# Mutating an antibody Fv against an XRE family regulator

The target is an XRE family transcriptional regulator from Bacteroidaceae, possibly a single domain of it.

Target sequence: MDLKVKDLIKQKGMTMQQFAEMLGVTRDTLTRNINGNPTLETLERIANALEVDIAELFVRNTPDSEVNGYVKVKGTLYEVHSFEDLRKLLEMDV

Starting Fv, numbered sequentially along each chain: VH: QVQLQQSGPELVRPGVSVKISCKGSGYTFTSFSMHWVKQSHAESLEWIGVIYRDGIITNYNQKFKDKATMTVDISSSTAYLELARLTSEDSAIYYCARIYSPRIPGFYWGQGTLVTVSS VL: DIVMTQTPKFLLVSAGDKVTITCKASQSIKNYLTWYQQKPGQSPKLLIYYASNRHTGVPDRFTGSGYGTDFTFTISTVQAEDLAVYFCQQHYSVPPTFGGGTKVEIK

This is the structural model for those sequences.
């Protein structure tokens, strides 16, 4: 999962520790979520706390892709290749 | 519906402090940060800072770090901006603002509070 | 800080005219740009977010475009009610910064 959460936190003028406190988690837990395969719920919490659209959390390849990565939804890992894929996952009733 | 209701105009003498309020209603107050913006002239807007959610974390524009103090009172859903040691340069309209939503990151603005510092 | 240079500072136009306002950022802000309208005696109101998206209820005559450093805001057929000051604002990085504003007056 290529996430730019650390860069977004910096753009918002915060440290990782400050943002972890805002989320009510430890810095280590935040680091694991950023570097691993977080749940969609975790991604939504991060995006809401940063006050950004969830799509902004993902690294974009400049010319050829909007989104590229994996998202875990209720224990199942889904591959994501576009913003449309993300929207479909947000609309899942599982 | 979302409302940001600010306290009324202030006419003060130089050297005094003033504290402006902004009451948020129609939404969960702690779900959004609160921003403050100064309008010195019709065409001059400057961001003062942001106070996050429950008020523990703040980020100030360096220009205002020694002038402004932001706080919140969660129990009354009210954000505060205190301006210290006022001078004529502090005469302005002060706005509180929050974003509409993460997907619509523009500001929704309070009605503004006029601060006039008279000699 | 990212400097937003907004031009022109003032326009006097007739109803029906096209208005074009430009904002230039001192570095790339991607599409992280909003446009506001501030009518006399009112607080700013959001017109356009992410450079080109009209906010709910904003008439079609208001459009925005641009990416990176160069942004354009247009009123295709200005109406008397559009008398206002218009501002751009970047929210790409802290501190968010505003353009110097464009006062639009109608003859």
């Amino acid at each position: 999962m290529d996430l730019k959460v650390k860069d977004l936190i910096k753009q918002k003028g915060m440290t990782m520790q400050q943002f972890a406190e805002m989320l009510g988690v430890t810095r280590d837990t935040l680091t694991r979520n950023i570097n691993g395969n977080p749940t969609l719920e975790t991604l939504e919490r991060i995006a809401n706390a940063l006050e950004v659209d969830i799509a902004e959390l993902f690294v974009r390849n400049t010319p050829d892709s909007e989104v590229n990565g994996y998202v875990k939804v209720k224990g199942t890992l889904y591959e994501v290749h576009s913003f449309e894929d993300l929207r479909k996952l947000l609309e899942m009733d599982v | 519906q979302v409302q940001l209701q600010q306290s009324g105009p202030e006419l003060v003498r130089p050297g005094v402090s003033v504290k402006i309020s902004c009451k948020g209603s129609g939404y969960t107050f702690t779900s959004f940060s609160m921003h403050w913006v100064k309008q010195s002239h019709a065409e001059s807007l400057e961001w003062i800072g942001v106070i996050y959610r429950d008020g523990i974390i703040t980020n100030y524009n360096q220009k205002f770090k020694d002038k402004a103090t932001m706080t919140v009172d969660i129990s009354s859903s009210t954000a505060y901006l205190e301006l210290a040691r006022l001078t004529s340069e502090d005469s302005a309209i002060y706005y509180c603002a929050r974003i509409y939503s993460p997907r619509i990151p523009g500001f929704y603005w309070g009605q503004g509070t006029l601060v006039t510092v008279s000699s | 800080d990212i400097v937003m240079t907004q031009t022109p500072k003032f326009l006097l136009v007739s109803a029906g005219d096209k208005v074009t306002i430009t904002c230039k950022a001192s570095q790339s802000i991607k599409n992280y740009l909003t446009w506001y309208q501030q009518k006399p005696g009112q607080s700013p109101k959001l017109l356009i977010y992410y450079a080109s998206n009209r906010h709910t209820g904003v008439p079609d005559r208001f459009t925005g475009s641009g990416y990176g450093t160069d942004f354009t805001f247009t009123i295709s057929t200005v109406q008397a009610e559009d008398l206002a000051v218009y501002f751009c604002q970047q929210h790409y990085s802290v501190p968010p910064t505003f353009g110097g504003g464009t006062k639009v007056e109608i003859k």

All structures here are predictions, and each outcome comes from comparing modelled interfaces rather than from measurement.

## The heavy and light chain loops

Step 1 makes three mutations: VH Ser31 to Tyr, VH Asn59 to Leu and VL Tyr50 to Glu. VH Ser31 and VL Tyr50 graze target Glu51 and Glu56 respectively, while VH Asn59 hydrogen-bonds to the backbone of target Lys12 and Gly13.

Predicted binding is far weaker, with no reliable pose, so the starting design remains the parent sequence. Leucine's side chain cannot hydrogen-bond, and the new glutamate may repel target Glu56.

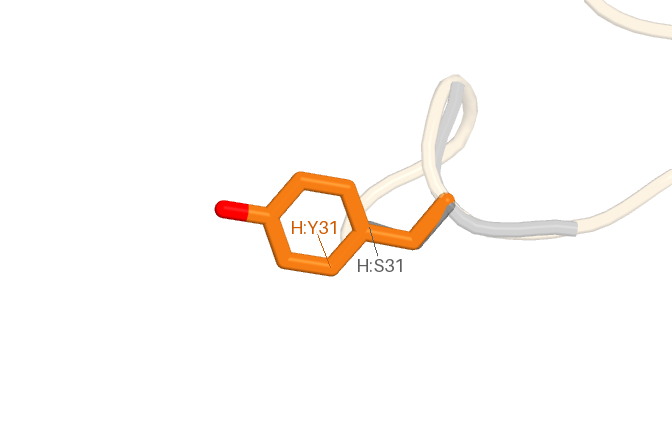
VH Ser31 to Tyr on the earlier pose, with the old side chain gray and the new one orange; target residues, blue in these close-ups, are too distant to appear. Here and below, any dashes link polar atoms that lie close in one sampled model; only those that persist from model to model count as bonds in the text.

Step 2 combines VH Met34 to Ile, VL Lys30 to Tyr and VL Ser93 to Thr. VH Met34 has no steady contact, VL Lys30 lies near the like-charged target Lys4, and VL Ser93 brushes target Gln11.

Predicted affinity rises, and all three mutations enter the parent sequence. The new side chains contact little, but VL Tyr50 gains a hydrogen bond to target Glu56 and VL Tyr92 packs against target Gln11. Relief of charge repulsion plausibly contributes.

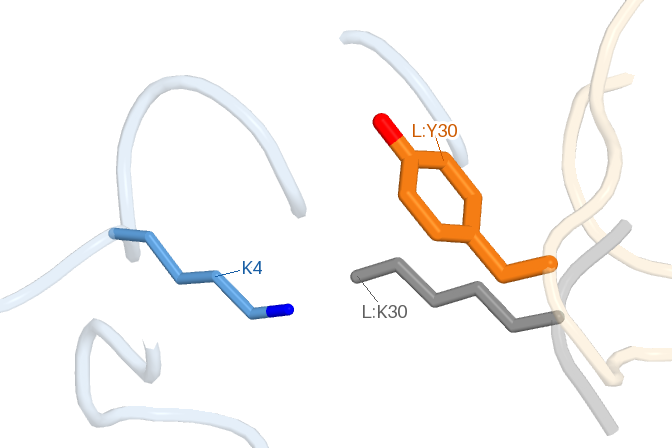
VL Lys30 to Tyr beside target Lys4.

Step 3 changes VH Ser33 to Lys and VH Arg53 to Lys. The serine hydrogen-bonds to target Glu51 through both backbone and side chain, and the arginine bonds to the backbone of target Asn48.

Predicted affinity falls sharply and no dependable pose emerges, so both are dropped. Lysine complements glutamate in charge, but may be too long to replace a closely fitted serine.

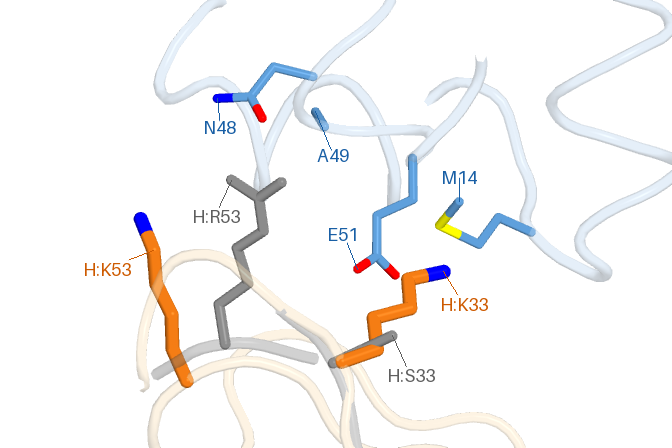
VH Ser33 to Lys and VH Arg53 to Lys on the earlier pose, with target Met14, Asn48, Ala49 and Glu51.

## CDR-H2 and its surroundings

Step 4 pairs VH Phe32 to Leu with VH Arg53 to Trp. The phenylalanine only skims target Glu51, while the arginine holds the backbone of target Asn48.

Predicted binding is weaker, and the parent sequence stands. VH Leu32 packs against target Glu51, but VH Trp53 finds no steady partner and VH Tyr52 loses target Met14. The lost contacts probably outweigh the new one.

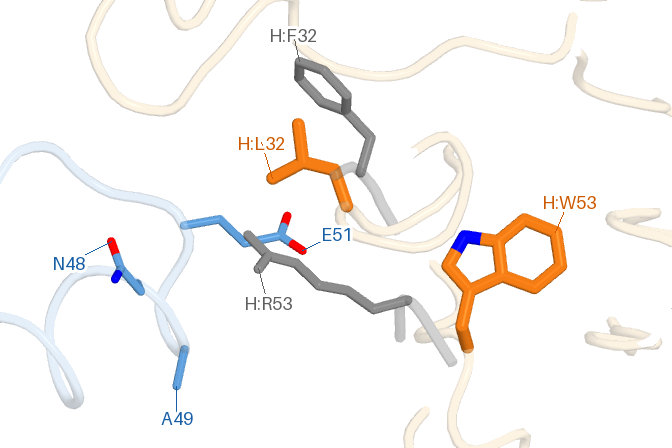
VH Phe32 to Leu and VH Arg53 to Trp near target Asn48, Ala49 and Glu51.

Step 5 makes VH Phe32 to Tyr, at that light contact with target Glu51, and VH Tyr52 to Phe, whose ring rests on target Met14 and Met22.

Predicted binding is stronger, and both are carried forward. VH Tyr32 still just grazes the target, and VH Phe52 keeps both methionines. VL Thr93 and Val94 gain packing on target Gln11, while VH Asn59 loses its bond to target Lys12. A purely nonpolar ring may suit the methionines, though neither mutation is tested alone.

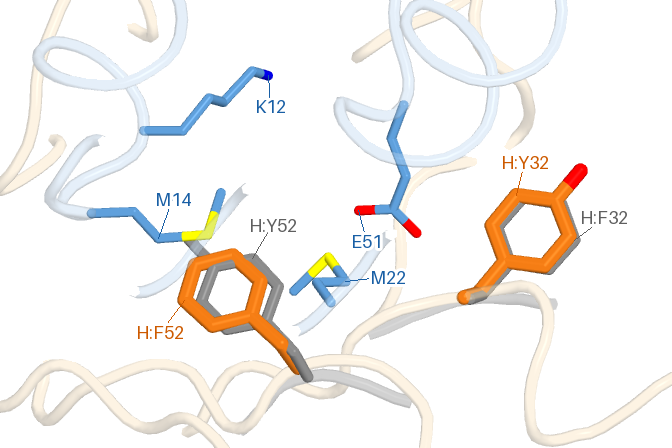
VH Tyr52 to Phe and VH Phe32 to Tyr on the new pose, with target Lys12, Met14, Met22 and Glu51.

## The acidic patch and the Gln11 edge

Step 6 introduces VH Ser33 to Asp, VL Tyr30 to Phe and VL Tyr32 to Trp. The serine bonds to target Glu51, VL Tyr30 has no steady partner, and VL Tyr32 packs against and hydrogen-bonds to target Glu56.

Predicted affinity drops steeply, with no trustworthy pose, and none is kept. Aspartate would face a like charge at target Glu51, and tryptophan lacks the tyrosine's hydroxyl. Either could matter.

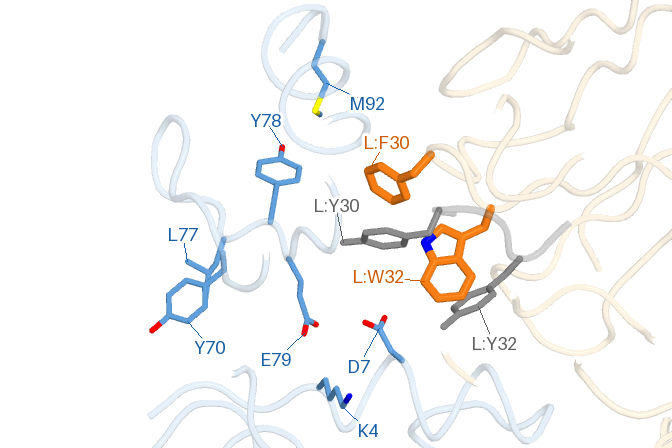
VL Tyr32 to Trp and VL Tyr30 to Phe, with target Lys4, Asp7, Tyr70, Leu77, Tyr78, Glu79 and Met92.

Step 7 tries VH Phe52 to Gln and VL Tyr92 to Trp. The phenylalanine covers target Met14 and Met22, and the tyrosine both packs and hydrogen-bonds with target Gln11.

The pair is discarded, as predicted binding is much weaker and the pose is uncertain. Polar glutamine is probably a poor partner for methionines, and the larger tryptophan may also disturb the fit.

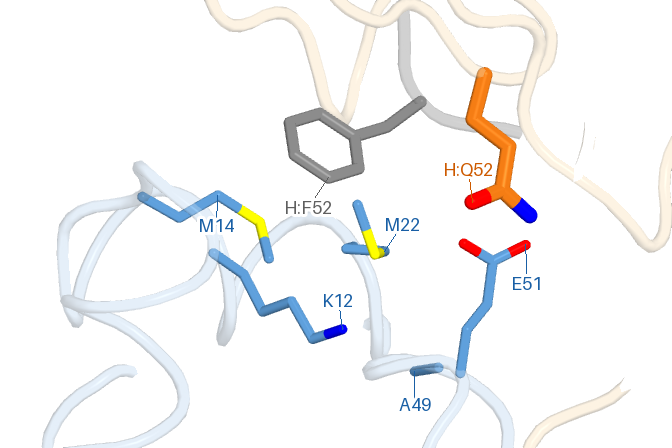
VH Phe52 to Gln on the earlier pose, with target Lys12, Met14, Met22, Ala49 and Glu51.

Step 8 changes VH Phe107 to Trp, a position without steady target contact, and VL Tyr32 to Lys, where the tyrosine packs and bonds with target Glu56.

Predicted affinity rises, making this the new parent sequence. VL Lys32 forms a salt bridge with target Glu56, and VH Pro102 recovers a backbone hydrogen bond to target Asp53 seen in the starting design. The charge pairing is the likeliest cause, although VH Trp107, still without steady contact, could help indirectly.

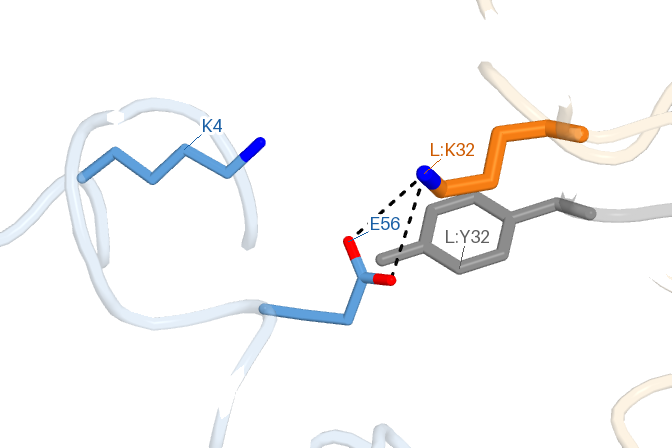
VL Tyr32 to Lys with target Lys4 and Glu56.

## The methionine patch and CDR-L3

Step 9 makes VH Ile57 to Thr and VL Ile29 to Val. The first isoleucine packs on target Gln18 and Met22, and the second has no steady contact.

Predicted affinity is about level, so the parent sequence stays. The pose shifts, and VH Thr57 touches target Met14 and Gln18, apparently an even trade. VL Val29 gains no partner.

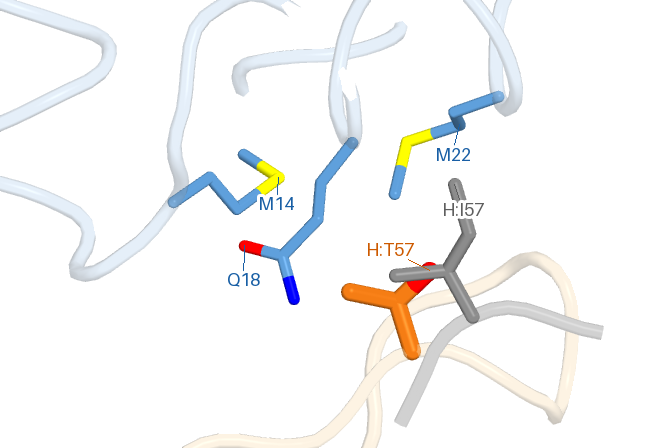
VH Ile57 to Thr with target Met14, Gln18 and Met22.

Step 10 combines VH Phe52 to Val and VH Asp54 to Ile. Both old residues lie against target Met22, and the phenylalanine also reaches target Met14.

Predicted binding is far weaker, and neither is retained. VH Val52 reaches only target Met22, and VH Ile54 has no steady contact. VH Arg53 loses its packing on target Ala49, and VL Tyr92 and Thr93 lose contacts with target Gln11. Nonpolar character alone seems insufficient, since valine lacks the ring's reach.

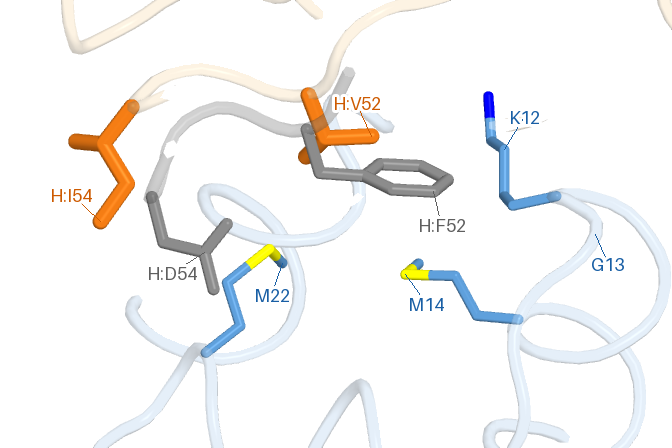
VH Phe52 to Val and VH Asp54 to Ile with target Lys12, Gly13, Met14 and Met22.

Step 11 tests VH Asp54 to Glu, next to target Met22, with VL Tyr92 to Asn, where the tyrosine packs and bonds with target Gln11.

Predicted affinity falls a long way, and the parent sequence is unchanged. VH Glu54 loses the methionine, VL Asn92 scarcely reaches target Gln11, and VL Thr93 no longer packs there. VL Lys32 also comes near the like-charged target Lys4. Thinner packing around target Gln11 may explain part of the loss.

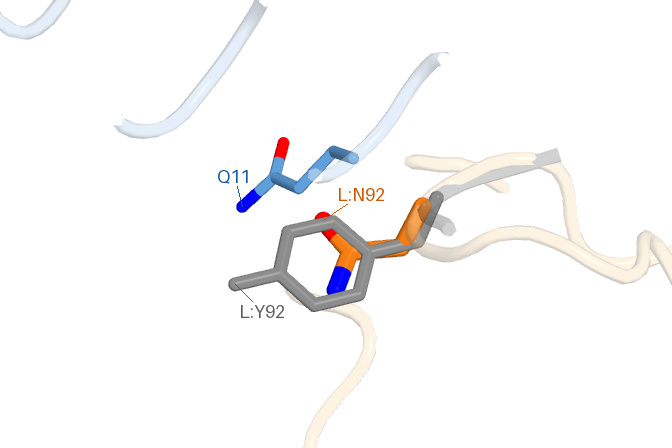
VL Tyr92 to Asn with target Gln11.

Step 12 makes VH Arg103 to Thr and VL Val94 to Leu. The arginine packs against target Asp53 and forms a salt bridge with it. The valine packs on target Gln11, Lys12 and Gly13 and shares a backbone hydrogen bond with Gln11.

Predicted binding is weaker, so both are set aside. VH Thr103 keeps the packing but cannot form the salt bridge, a likely cost. VL Leu94 keeps the backbone bond but stops packing on target Gln11. VH Asn59 loses packing on target Gly13, and VL Tyr92 loses its hydrogen bond.

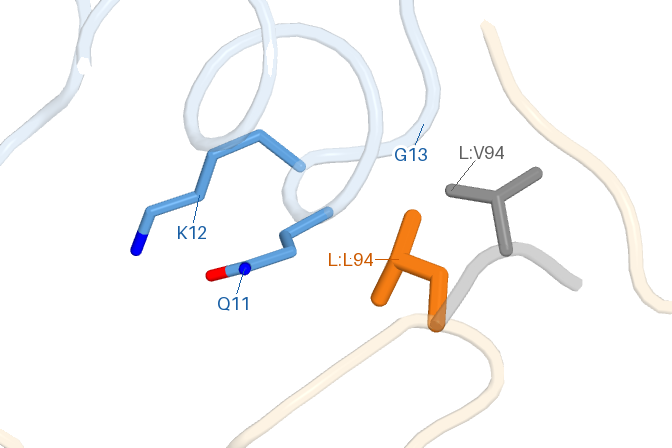
VL Val94 to Leu with target Gln11, Lys12 and Gly13.

Step 13 pairs VH Asp54 to Ser, against target Met22, with VL Val94 to Ile, along target Gln11 to Gly13.

Predicted affinity hardly moves, and the parent sequence holds. VH Ser54 still touches target Met22, though VH Phe52 no longer does. VL Ile94 makes the same contacts as the leucine did, which points toward the missing salt bridge as the larger cost in step 12.

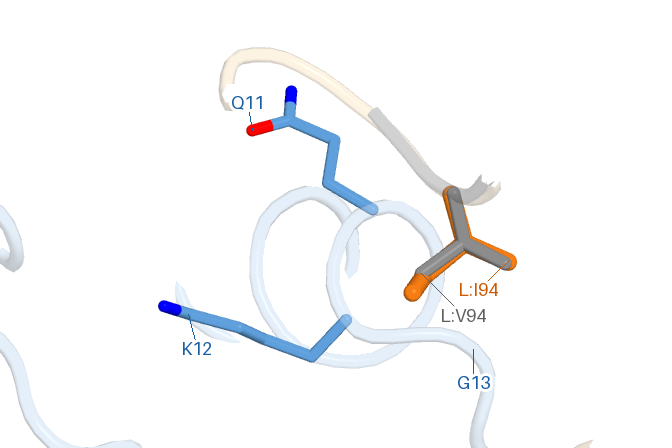
VL Val94 to Ile on the new pose, with target Gln11, Lys12 and Gly13.

Step 14 changes VH Asp54 to Gly, again beside target Met22, and VL His55 to Phe, which has no steady target contact.

Predicted binding is essentially unchanged, and neither is adopted. Neither new residue holds the target, and VL Tyr92 loses its hydrogen bond to target Gln11. That bond and the packing of VH Asp54 both appear dispensable here.

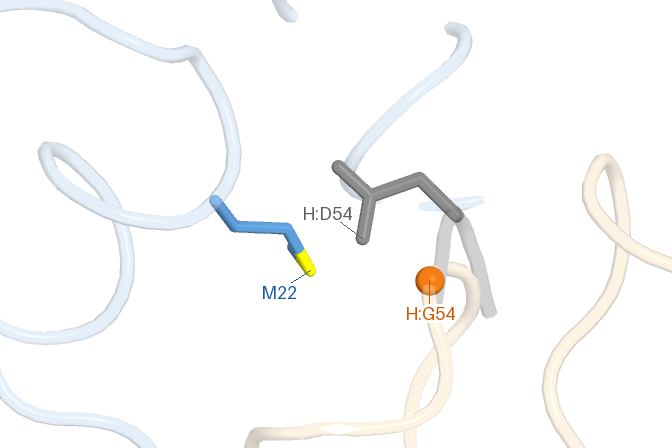
VH Asp54 to Gly with target Met22.

## CDR-H3 and CDR-H2 around target Glu51

Step 15 introduces VH Ile57 to Tyr and VH Pro102 to Glu. The isoleucine packs on target Gln18 and Met22. The proline packs on target Glu51 and Val52 and bonds backbone to backbone with target Asp53.

Predicted affinity falls heavily, and both are rejected. In a shifted pose, VH Tyr57 adds target Met14, VH Glu102 adds target Asn48, and VH Arg53 gains contacts that include a salt bridge to target Glu51. VH Arg53, Asp54 and Asn59 lose their holds on target Ala49, Met22 and Gly13 respectively. The contacts alone do not explain the result, but exchanging rigid proline for an acid beside acidic residues may be costly.

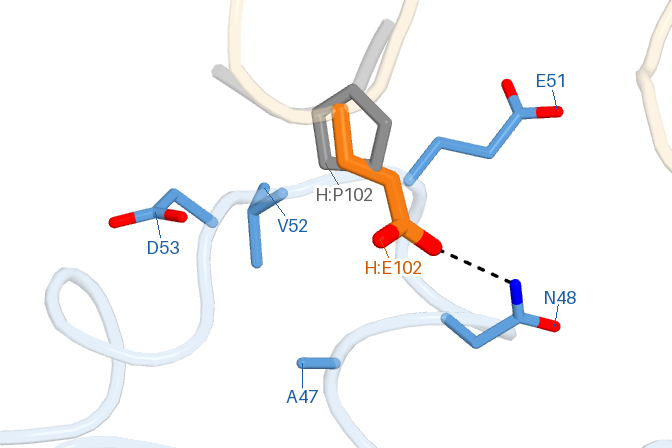
VH Pro102 to Glu with target Ala47, Asn48, Glu51, Val52 and Asp53.

Step 16 tries VH Ile99 to Arg and VH Arg103 to Asn. The isoleucine packs against target Glu51, and the arginine pairs with target Asp53.

With predicted binding far weaker and no credible pose, the parent sequence remains. Asparagine cannot supply the salt bridge, and the new arginine may crowd target Glu51 despite its favorable charge.

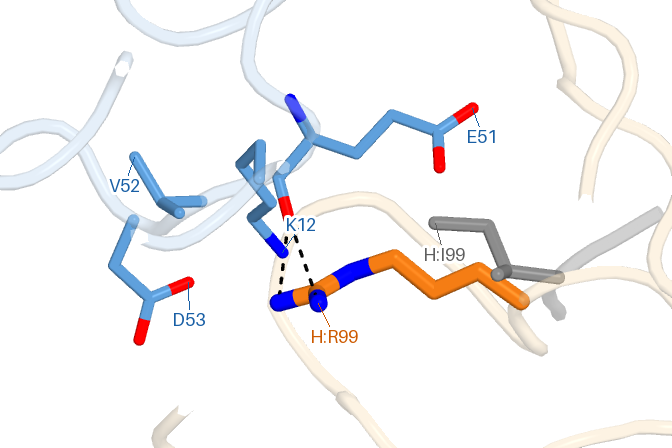
VH Ile99 to Arg with target Lys12, Glu51, Val52 and Asp53.

Step 17 adds VH Arg53 to Gln to the mutations of step 9, VH Ile57 to Thr and VL Ile29 to Val. The arginine bonds to the backbone of target Asn48 and packs on Ala49. VH Ile57 rests on target Gln18 and Met22, while VL Ile29 has no steady contact.

Predicted affinity falls, and the set is not kept. VH Gln53 bonds to the backbones of target Asn48 and Ala49, and VH Thr57 again touches target Met14 and Gln18. Since the other two mutations were neutral together, losing the arginine is the probable cause, perhaps through its packing or its charge near target Glu51.

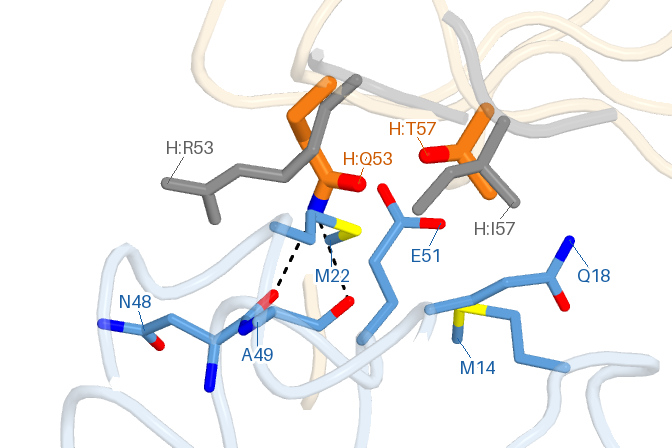
VH Arg53 to Gln and VH Ile57 to Thr with target Met14, Gln18, Met22, Asn48, Ala49 and Glu51.

## The whole interface

The best design is the parent sequence from step 8, with a confidently modelled interface and much stronger predicted binding than the start. It carries VH Tyr32, Ile34, Phe52 and Trp107, and VL Tyr30, Lys32 and Thr93.

Final sequence: VH: QVQLQQSGPELVRPGVSVKISCKGSGYTFTSYSIHWVKQSHAESLEWIGVIFRDGIITNYNQKFKDKATMTVDISSSTAYLELARLTSEDSAIYYCARIYSPRIPGWYWGQGTLVTVSS VL: DIVMTQTPKFLLVSAGDKVTITCKASQSIYNKLTWYQQKPGQSPKLLIYYASNRHTGVPDRFTGSGYGTDFTFTISTVQAEDLAVYFCQQHYTVPPTFGGGTKVEIK

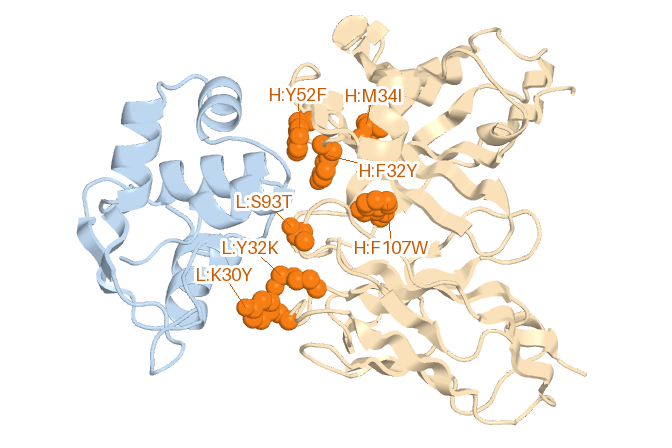
The final complex, with the target pale blue, the binder pale orange and side chains that differ from the start as orange spheres.

The predictions favor positive charges placed to reach the target's acids: VH Arg103 for Asp53 and VL Lys32 for Glu56, supported by VL Tyr50. Target Glu51 appears to prefer a close fit from small, polar VH Ser33 and nonpolar VH Ile99 and Pro102, with VH Arg53 alongside at target Asn48 and Ala49.

Target Met14 and Met22 favor an aromatic ring at VH 52, while VH 54 tolerates small residues and VH 57 accepts isoleucine or threonine. Along target Gln11 to Gly13, the models favor VL Tyr92, valine or isoleucine at VL 94, and the backbone hydrogen bond from VH Asn59.

Since mutations were made in groups, most of these preferences are inferences. They argue against new acids facing the acidic patch, long charged side chains at VH 33 or 99, replacing either contacting arginine, and a lysine at VL 30 near target Lys4.